User: The target is a zinc-ribbon 15 domain-containing protein from Oscillospiraceae: MFFVGLAGIDGKVDYCGIAKGCSCPGCGGQSPFHVSKQYNCFHLFFLPLKKFHIHYAAVCPQCASIYELGPEKGAQAEAEGVVTISRMDLAPIRR

The starting design is an antibody Fv: VH: QVQLVQSGAEVKKPGESVKVSCKASGYGSSILAIHWVRQAPGQGLEWMGWIIAFYGNTQYNEKFKGRVTITADKSTSTAYMELSSLRSEDTAVYYCARGYGLMEYWGQGTTVTVSS VL: DIQMTQSPSSLSASVGDRVTITCKASQNIKKYLAWYQQKPGKAPKLLISSGDTLDSGVPSRFSGSGSGTDFTLTISSLQPEDFATYFCQQNRGKSYTFGQGTKVEIK

Backbone model:
């Protein structure tokens, strides 16, 4: 990310609660997933003006496997601090 | 499997700085935060800040902003907390912990004693 | 910043007692609330996430409830290993804030 002057684009990660109700596909662990929102933020004079490239990740705290969580379930987790999911709500993250 | 191993105890004089290390091992990604939390003798827990090494993001408790610097070295999987301009009130056990908003794995603690 | 107030600051109880600890947030934190247990000389241990979700390996005698501003940790039948200090922690804000702690002592 290159920033010049008082405007720029920042990568951001926010904690969005837990996702529960599904064991980890990678390790079989039963601990709830830690949910994060990852996005870019355009800002001017330290004021955030626009968020884009928004996606949610669910991370197993036991094995650290990372999954993509869909936008509806991710938004529910962010709004309340918790969401119930099934295996179908988790997708592997391409890197 | 996740282990957080901290550097050893420190004895400091007022006005000096201290830098505590936290080596995180175990499977996974650097996208989880490393938090720093301190506890003065007989007192409660006080959150100092976090870093996410993969994204380079930091967040600080405003109480410590200006005196605390949290950094990470991805090549060694080690996070650092440096506290400057030490006072006797900074005498505490300093913990690192791993997780986003939850602190599921904790280091063993590092005792920092500030005395004249 | 969001302030967290625990009640009581300490209590004495006997093995087998039902123990209740409360935590109040200065503003609505939805279910962004965790409970930790700390024994002397040890790092804290996560017990409960998101107000009511037991962490893996935590005994079922521990339970959490609440949403918004008022939260409760309950130990249904106190065991000898439960004598410890308990902390709530909010994780909705930009600064993560702990309550001041509740020390549970043997009567």
């Amino acid at each position: 990310m290159f920033f010049v002057g008082l405007a720029g684009i920042d990568g951001k990660v926010d904690y969005c609660g837990i996702a529960k109700g599904c064991s980890c596909p990678g390790c079989g662990g039963q601990s709830p997933f830690h949910v994060s929102k990852q996005y870019n933020c355009f800002h001017l004079f330290f004021l955030p003006l626009k968020k884009f490239h928004i996606h949610y990740a669910a991370v197993c705290p036991q094995c650290a496997s990372i999954y993509e969580l869909g936008p509806e379930k991710g938004a529910q987790a962010e709004a309340e601090g918790v969401v119930t999911i099934s295996r179908m709500d988790l997708a592997p993250i391409r890197r | 499997q996740v282990q957080l191993v901290q550097s050893g105890a420190e004895v400091k004089k007022p006005g000096e700085s201290v830098k505590v290390s936290c080596k995180a091992s175990g499977y996974g990604s650097s996208i989880l935060a490393i938090h720093w939390v301190r506890q003065a003798p007989g007192q409660g827990l006080e959150w100092m800040g976090w870093i996410i090494a993969f994204y380079g993001n930091t967040q600080y408790n405003e109480k410590f902003k200006g005196r605390v610097t949290i950094t990470a070295d991805k090549s060694t999987s080690t996070a650092y907390m440096e506290l400057s301009s030490l006072r006797s009130e900074d005498t505490a056990v300093y913990y690192c912990a791993r997780g986003y908003g939850l602190m599921e794995y904790w280091g063993q603690g590092t005792t920092v004693t500030v005395s004249s | 910043d969001i302030q967290m107030t625990q009640s009581p600051s300490s209590l004495s109880a006997s093995v087998g007692d039902r123990v209740t600890i409360t935590c109040k947030a200065s503003q609505n934190i939805k279910k962004y609330l965790a409970w930790y247990q700390q024994k002397p000389g040890k790092a804290p241990k996560l017990l409960i996430s998101s107000g009511d979700t037991l962490d893996s390996g935590v005994p079922s005698r521990f339970s959490g409830s609440g949403s918004g501003t008022d939260f409760t940790l309950t130990i249904s039948s106190l065991q000898p290993e439960d004598f410890a200090t308990y902390f709530c922690q909010q994780n909705r804000g930009k600064s993560y804030t702990f309550g001041q702690g509740t020390k549970v002592e043997i009567k």

How does it sit?

Model: Every structure and outcome here is predicted, with no measurements behind it. Numbering is sequential along each chain; residues marked heavy or light are the antibody's, and the rest are the target's.

The heavy chain covers strands carrying Val13, Tyr15, His34 and Val59. The light chain meets Tyr15, Ile18, Lys20 and the short Ala77–Glu80 helix. Each design is compared with the parent, the best so far.

User: Light Ser95, in CDR-L3, has no steady target contact. Could light Ser95 to Pro weaken the interaction?

Model: Unlikely; it should strengthen it, and this design becomes the parent. Proline makes no steady contact either, though heavy Tyr27 now meets Cys27. Contacts don't clearly explain the gain; proline may stiffen the loop.

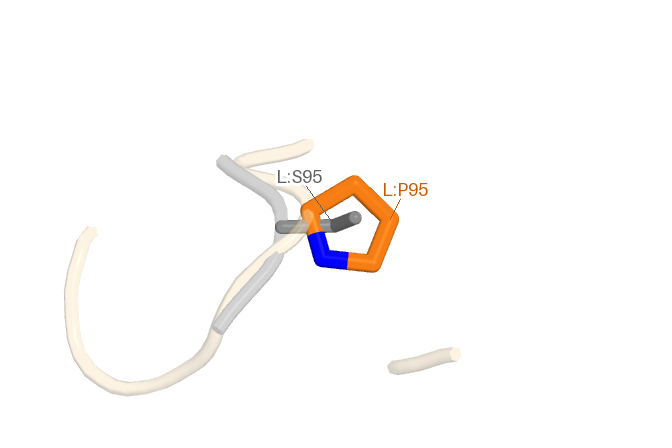
Light Ser95 to Pro, with old side chains gray, new ones orange and target residues blue, though none is close enough to draw here. These views use one predicted model apiece and draw its polar contacts as dashes; the description keeps to bonds found in a majority of the models.

User: Light Ser50, in CDR-L2, touches Ile18 and Val82 and hydrogen-bonds to Gly81's backbone. Would light Ser50 to Asn lose grip?

Model: Yes, the predicted grip loosens sharply. Asparagine keeps Ile18 and Gly81 but loses Val82, and hydrogen bonds from light Lys31 to Glu80 and light Thr53 to Lys20 disappear. The larger side chain probably pushes its neighbors away.

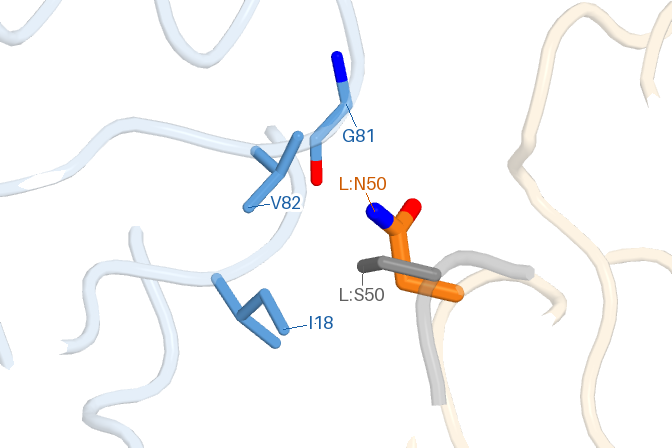
Light Ser50 to Asn beside Ile18, Gly81 and Val82.

User: Light Asn91, in CDR-L3, rests against Tyr15. What happens with light Asn91 to Asp?

Model: Predicted binding gets weaker. The contact survives, so the likely cost is a negative charge sheltered beside an aromatic ring.

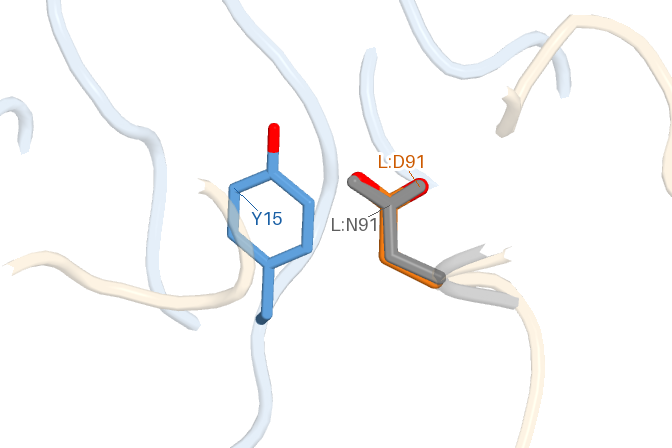
Light Asn91 to Asp beside Tyr15.

User: In CDR-H3, heavy Tyr100 contacts Tyr15, His34 and Val59, and heavy Gly101 grazes Tyr15. Light Ser49 meets Ile18. Are heavy Tyr100 to Leu, heavy Gly101 to Lys, light Ser49 to Val and light Asn91 to Ser together likely to make it stickier?

Model: No, likely far less sticky. No reliable binding arrangement emerges, and no single mutation can be blamed.

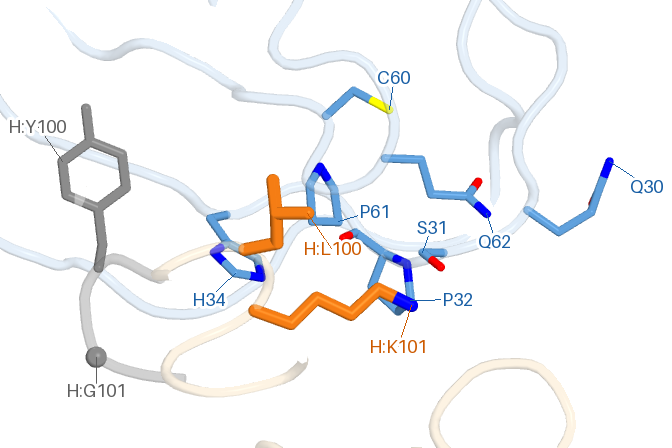
Heavy Tyr100 to Leu and heavy Gly101 to Lys, laid onto the parent's pose near Ser31, His34 and Pro61.

User: Light Lys30, in CDR-L1, lies against Glu80. Could light Lys30 to Tyr weaken the interaction?

Model: Yes, it likely weakens it greatly, leaving the antibody's placement uncertain. A flexible, positive side chain probably suits this acidic helix better than a neutral ring.

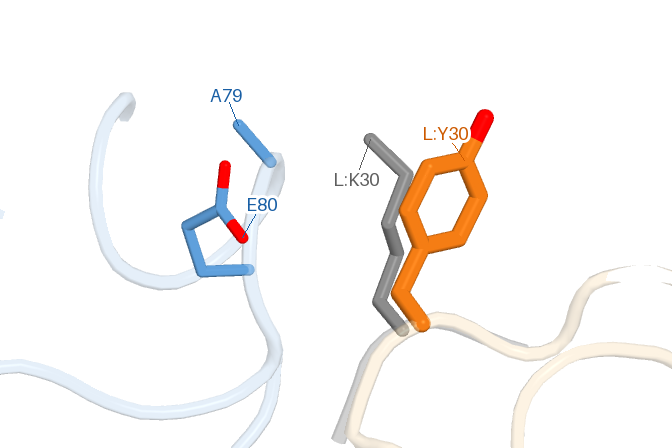
Light Lys30 to Tyr, laid onto the parent's pose near Ala79 and Glu80.

User: Would heavy Gly101 to His alone, at that glancing Tyr15 contact, lose grip?

Model: Yes, the modelled grip loosens drastically, with no dependable pose. There may be no room for a ring, or the loop may need glycine's backbone freedom.

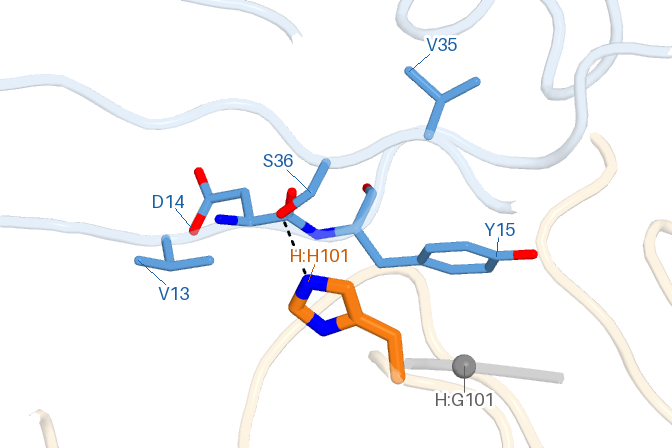
Heavy Gly101 to His near Val13, Tyr15 and Ser36.

User: Light Tyr32, in CDR-L1, touches Tyr15, Cys16, Glu80 and Gly81 and hydrogen-bonds to the backbone of Ala77 and Glu78. What happens with light Tyr32 to Phe?

Model: Predicted binding gets weaker. Phenylalanine keeps only Cys16 and Gly81, and heavy Tyr55 loses its hydrogen bond to Gln38. In this parent, the hydroxyl seems to anchor the ring to the helix.

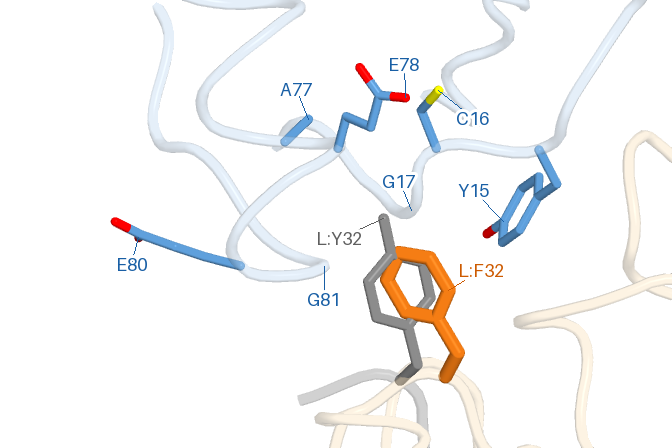
Light Tyr32 to Phe among Tyr15, Cys16, Ala77, Glu78 and Gly81.

User: Is light Asn91 to Gly, removing the side chain against Tyr15, likely to make it stickier?

Model: No, likely much less sticky. Glycine hardly reaches Tyr15, although light Tyr32 picks up Gly17. Together with the aspartate result, this suggests the spot needs filling, without negative charge.

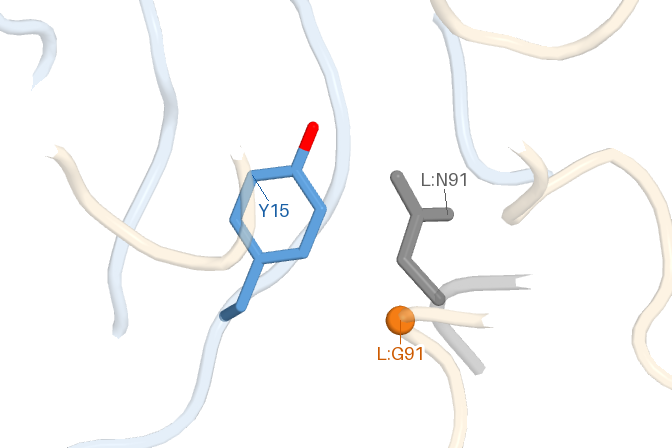
Light Asn91 to Gly beside Tyr15.

User: Could heavy Tyr100 to Leu alone, replacing the ring against Tyr15, His34 and Val59, weaken the interaction?

Model: Unlikely; it should strengthen it, making this the new parent. Leucine keeps Tyr15 and His34, and its backbone hydrogen-bonds to His34, while the Val59 contact and heavy Tyr27's contact with Cys27 go. The smaller side chain may let the loop settle closer.

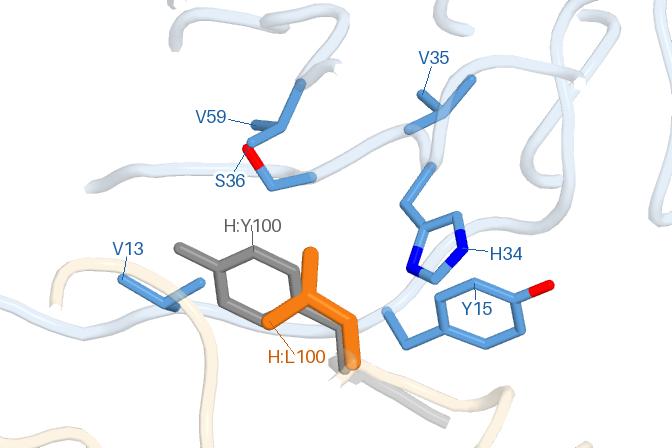
Heavy Tyr100 to Leu among Tyr15, His34, Ser36 and Val59.

User: Heavy Glu104, in CDR-H3, touches Pro61 and His34, hydrogen-bonding to the latter. Would heavy Glu104 to Leu lose grip?

Model: Yes, its grip is predicted to loosen greatly. Leucine keeps only Pro61, though heavy Leu102 gains Tyr15. This spot probably needs a polar partner, which leucine cannot be.

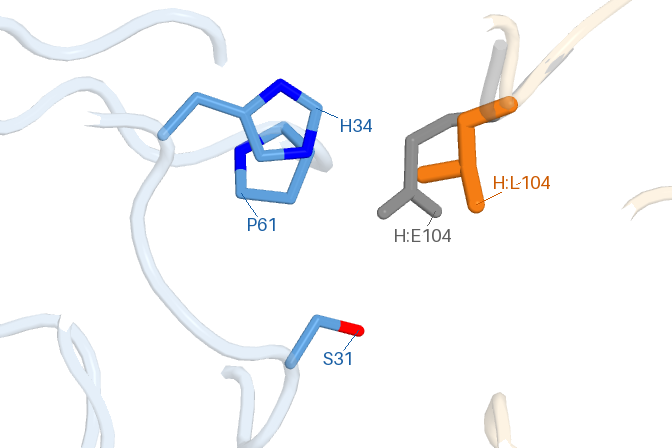
Heavy Glu104 to Leu near Ser31, His34 and Pro61.

User: Heavy Arg98, at the base of CDR-H3, hydrogen-bonds to Pro61's backbone. What happens with heavy Arg98 to Tyr?

Model: Nothing really; predicted binding is roughly unchanged, and the parent stays. Tyrosine only brushes Pro61 and Ala64, so that bond appears dispensable.

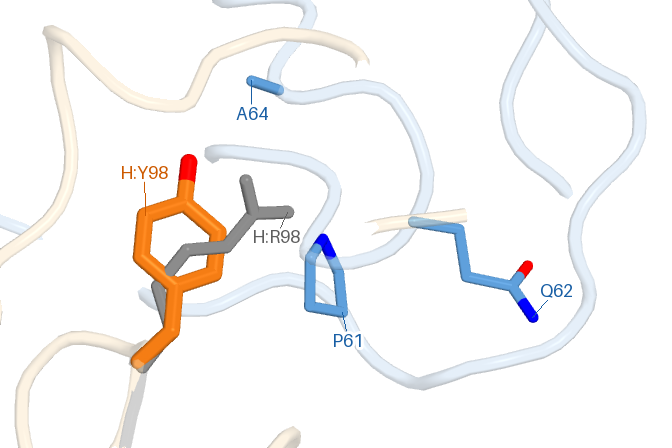
Heavy Arg98 to Tyr near Pro61, Gln62 and Ala64.

User: Heavy Tyr55, in CDR-H2, contacts Val13 and hydrogen-bonds to Gln38; light Tyr96, like heavy Gly101, skims Tyr15. Are heavy Tyr55 to Asp, heavy Gly101 to Tyr, light Asn91 to Phe and light Tyr96 to Leu likely to make it stickier?

Model: No, likely far less sticky, with no trustworthy placement. The new rings may crowd Tyr15, but the mutations' effects can't be separated.

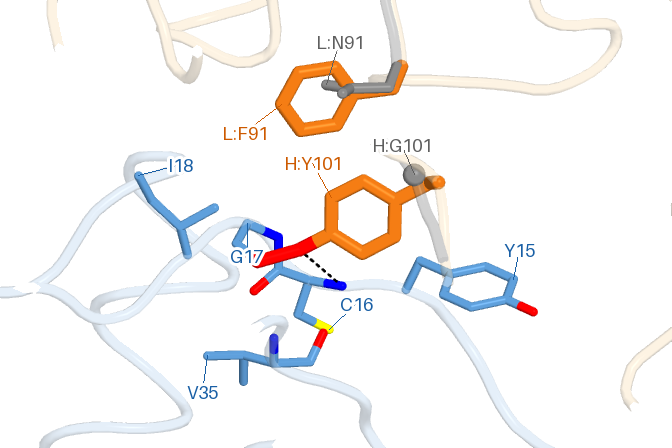
Heavy Gly101 to Tyr and light Asn91 to Phe near Tyr15, Ile18 and Val35.

User: Heavy Ile31 meets Ile66, heavy Tyr105 meets Gln62, and light Ser56 meets Gln30 and Ser31. Could heavy Ile31 to Trp, heavy Tyr55 to Lys, heavy Tyr105 to Ser and light Ser56 to His weaken the interaction?

Model: Yes, they likely weaken it severely. The antibody shifts, none of the new heavy residues holds a steady contact, and light His56 only grazes Ser31 and Gln62. Light Lys30 and light Lys31 release Glu80. New contacts, including light Lys94 with Val13's backbone, apparently can't compensate.

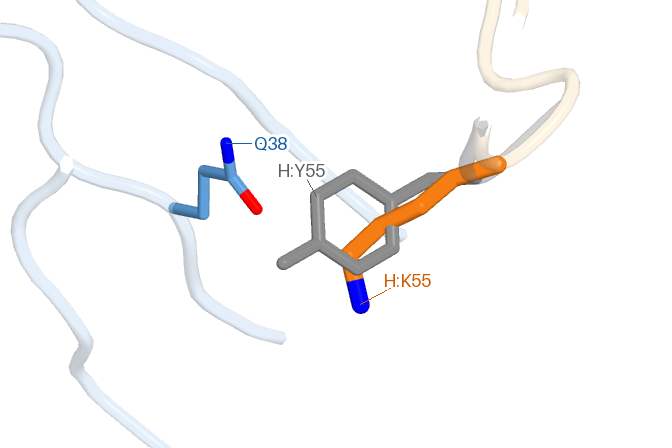
Heavy Tyr55 to Lys near Gln38, with the parent laid onto the new pose.

User: In CDR-H1, heavy Ser30 has no steady contact and heavy Ile31 touches Ile66. Light Tyr32 bonds to the helix, and light Ser49, in the framework, touches Ile18. With heavy Ser30 to Asp, heavy Ile31 to Tyr, light Tyr32 to Phe and light Ser49 to Pro, would it lose grip?

Model: No, the predicted grip tightens, and this becomes the parent. Heavy Asp30 stays free, heavy Tyr31 spans Val59 and Ile66, and light Pro49 meets Ile18 and Pro32. Light Phe32 lies along Tyr15 to Gly17, Glu78, Glu80 and Gly81. Light Lys30 trades a bond to Ala79's backbone for a salt bridge with Glu80.

Broader nonpolar contact may offset the missing hydroxyl. No mutation earns individual credit, and since light Phe32 fares worse alone, context seems to matter.

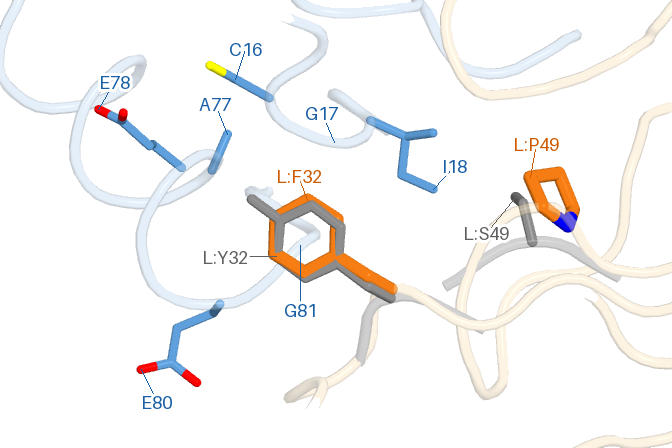
Light Tyr32 to Phe and light Ser49 to Pro near Cys16, Ile18, Glu78 and Glu80.

User: Heavy Gly28 grazes Ala64, and heavy Leu102 touches Tyr15 and His34. What happens with heavy Gly28 to Thr, heavy Tyr31 to Val, heavy Leu102 to Thr and light Pro49 to Ser?

Model: Predicted binding gets weaker. Heavy Thr28 makes no steady contact, while heavy Val31 keeps Val59 and Ile66 and adds Ala64. Heavy Thr102 loses Tyr15, and light Ser49 scarcely reaches Ile18. Heavy Leu100's bond to His34 and the Glu80 salt bridge also vanish. Thinner nonpolar contact is a plausible shared cause.

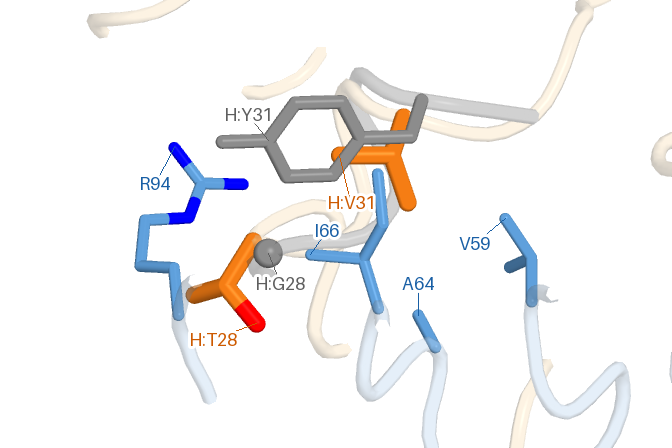
Heavy Tyr31 to Val and heavy Gly28 to Thr near Val59, Ala64 and Ile66.

User: Heavy Ser29 brushes Ala64, heavy Leu100 meets Tyr15, His34 and Ser36, and light Ser50 and light Arg92 bond to the backbones of Gly81 and Glu78, respectively. Are heavy Ser29 to Arg, heavy Leu100 to Phe, light Ser50 to Lys and light Arg92 to Gly likely to make it stickier?

Model: No, likely much less sticky, and no convincing pose forms. Enlarging light Ser50 is a suspect, given the asparagine result, but isn't isolated here.

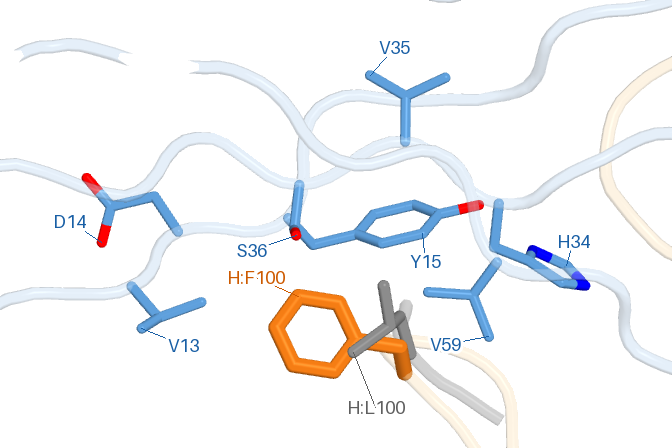
Heavy Leu100 to Phe among Tyr15, His34, Ser36 and Val59.

User: Heavy Gly101 still just skims Tyr15. Could heavy Gly101 to Ile weaken the interaction?

Model: Yes, it likely weakens it greatly, again without a reliable pose. Every replacement tried here is bulky, so tight space or backbone shape could explain it.

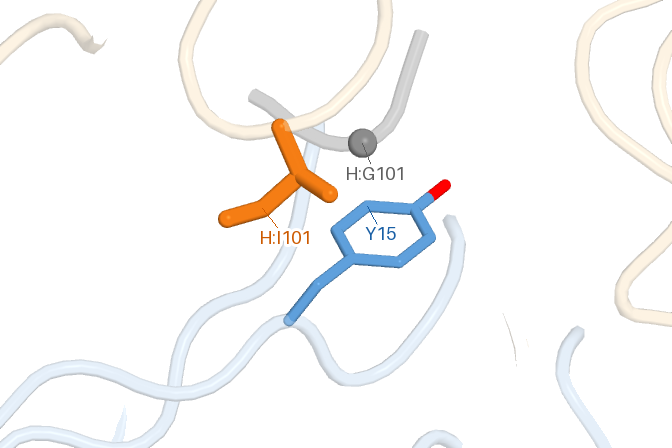
Heavy Gly101 to Ile beside Tyr15.

User: Which design is best overall?

Model: The one carrying heavy Asp30, Tyr31 and Leu100 with light Phe32, Pro49 and Pro95. It is predicted to bind far better than the start, with a confidently modelled interface.

Its sequence is: VH: QVQLVQSGAEVKKPGESVKVSCKASGYGSDYLAIHWVRQAPGQGLEWMGWIIAFYGNTQYNEKFKGRVTITADKSTSTAYMELSSLRSEDTAVYYCARGLGLMEYWGQGTTVTVSS VL: DIQMTQSPSSLSASVGDRVTITCKASQNIKKFLAWYQQKPGKAPKLLIPSGDTLDSGVPSRFSGSGSGTDFTLTISSLQPEDFATYFCQQNRGKPYTFGQGTKVEIK

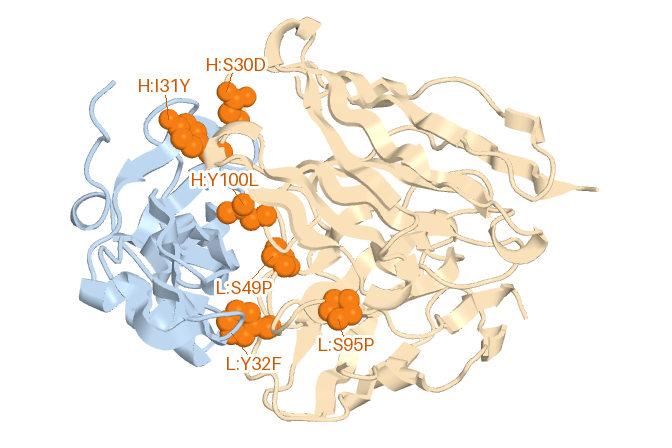
The final complex, target pale blue and binder pale orange, with side chains that differ from the start as orange spheres.

User: What does this target want from a binder?

Model: The predictions favor a close fit around Tyr15 and His34: leucines at heavy 100 and 102, glycine at heavy 101, neutral asparagine at light 91 and polar glutamate at heavy 104. At the acidic helix, they favor positive light Lys30 and a ring at light 32, with phenylalanine favored only alongside other mutations.

The best design also covers Val59 and Ile66 with heavy Tyr31, Val13 and Gln38 with heavy Tyr55, and Ile18 with light Pro49 and small light Ser50. Light Pro95 appears to help indirectly.

The predictions argue against bulk at heavy 101 or light 50, a negative charge or a gap at light 91, and losing the charged side chains at light 30 and heavy 104.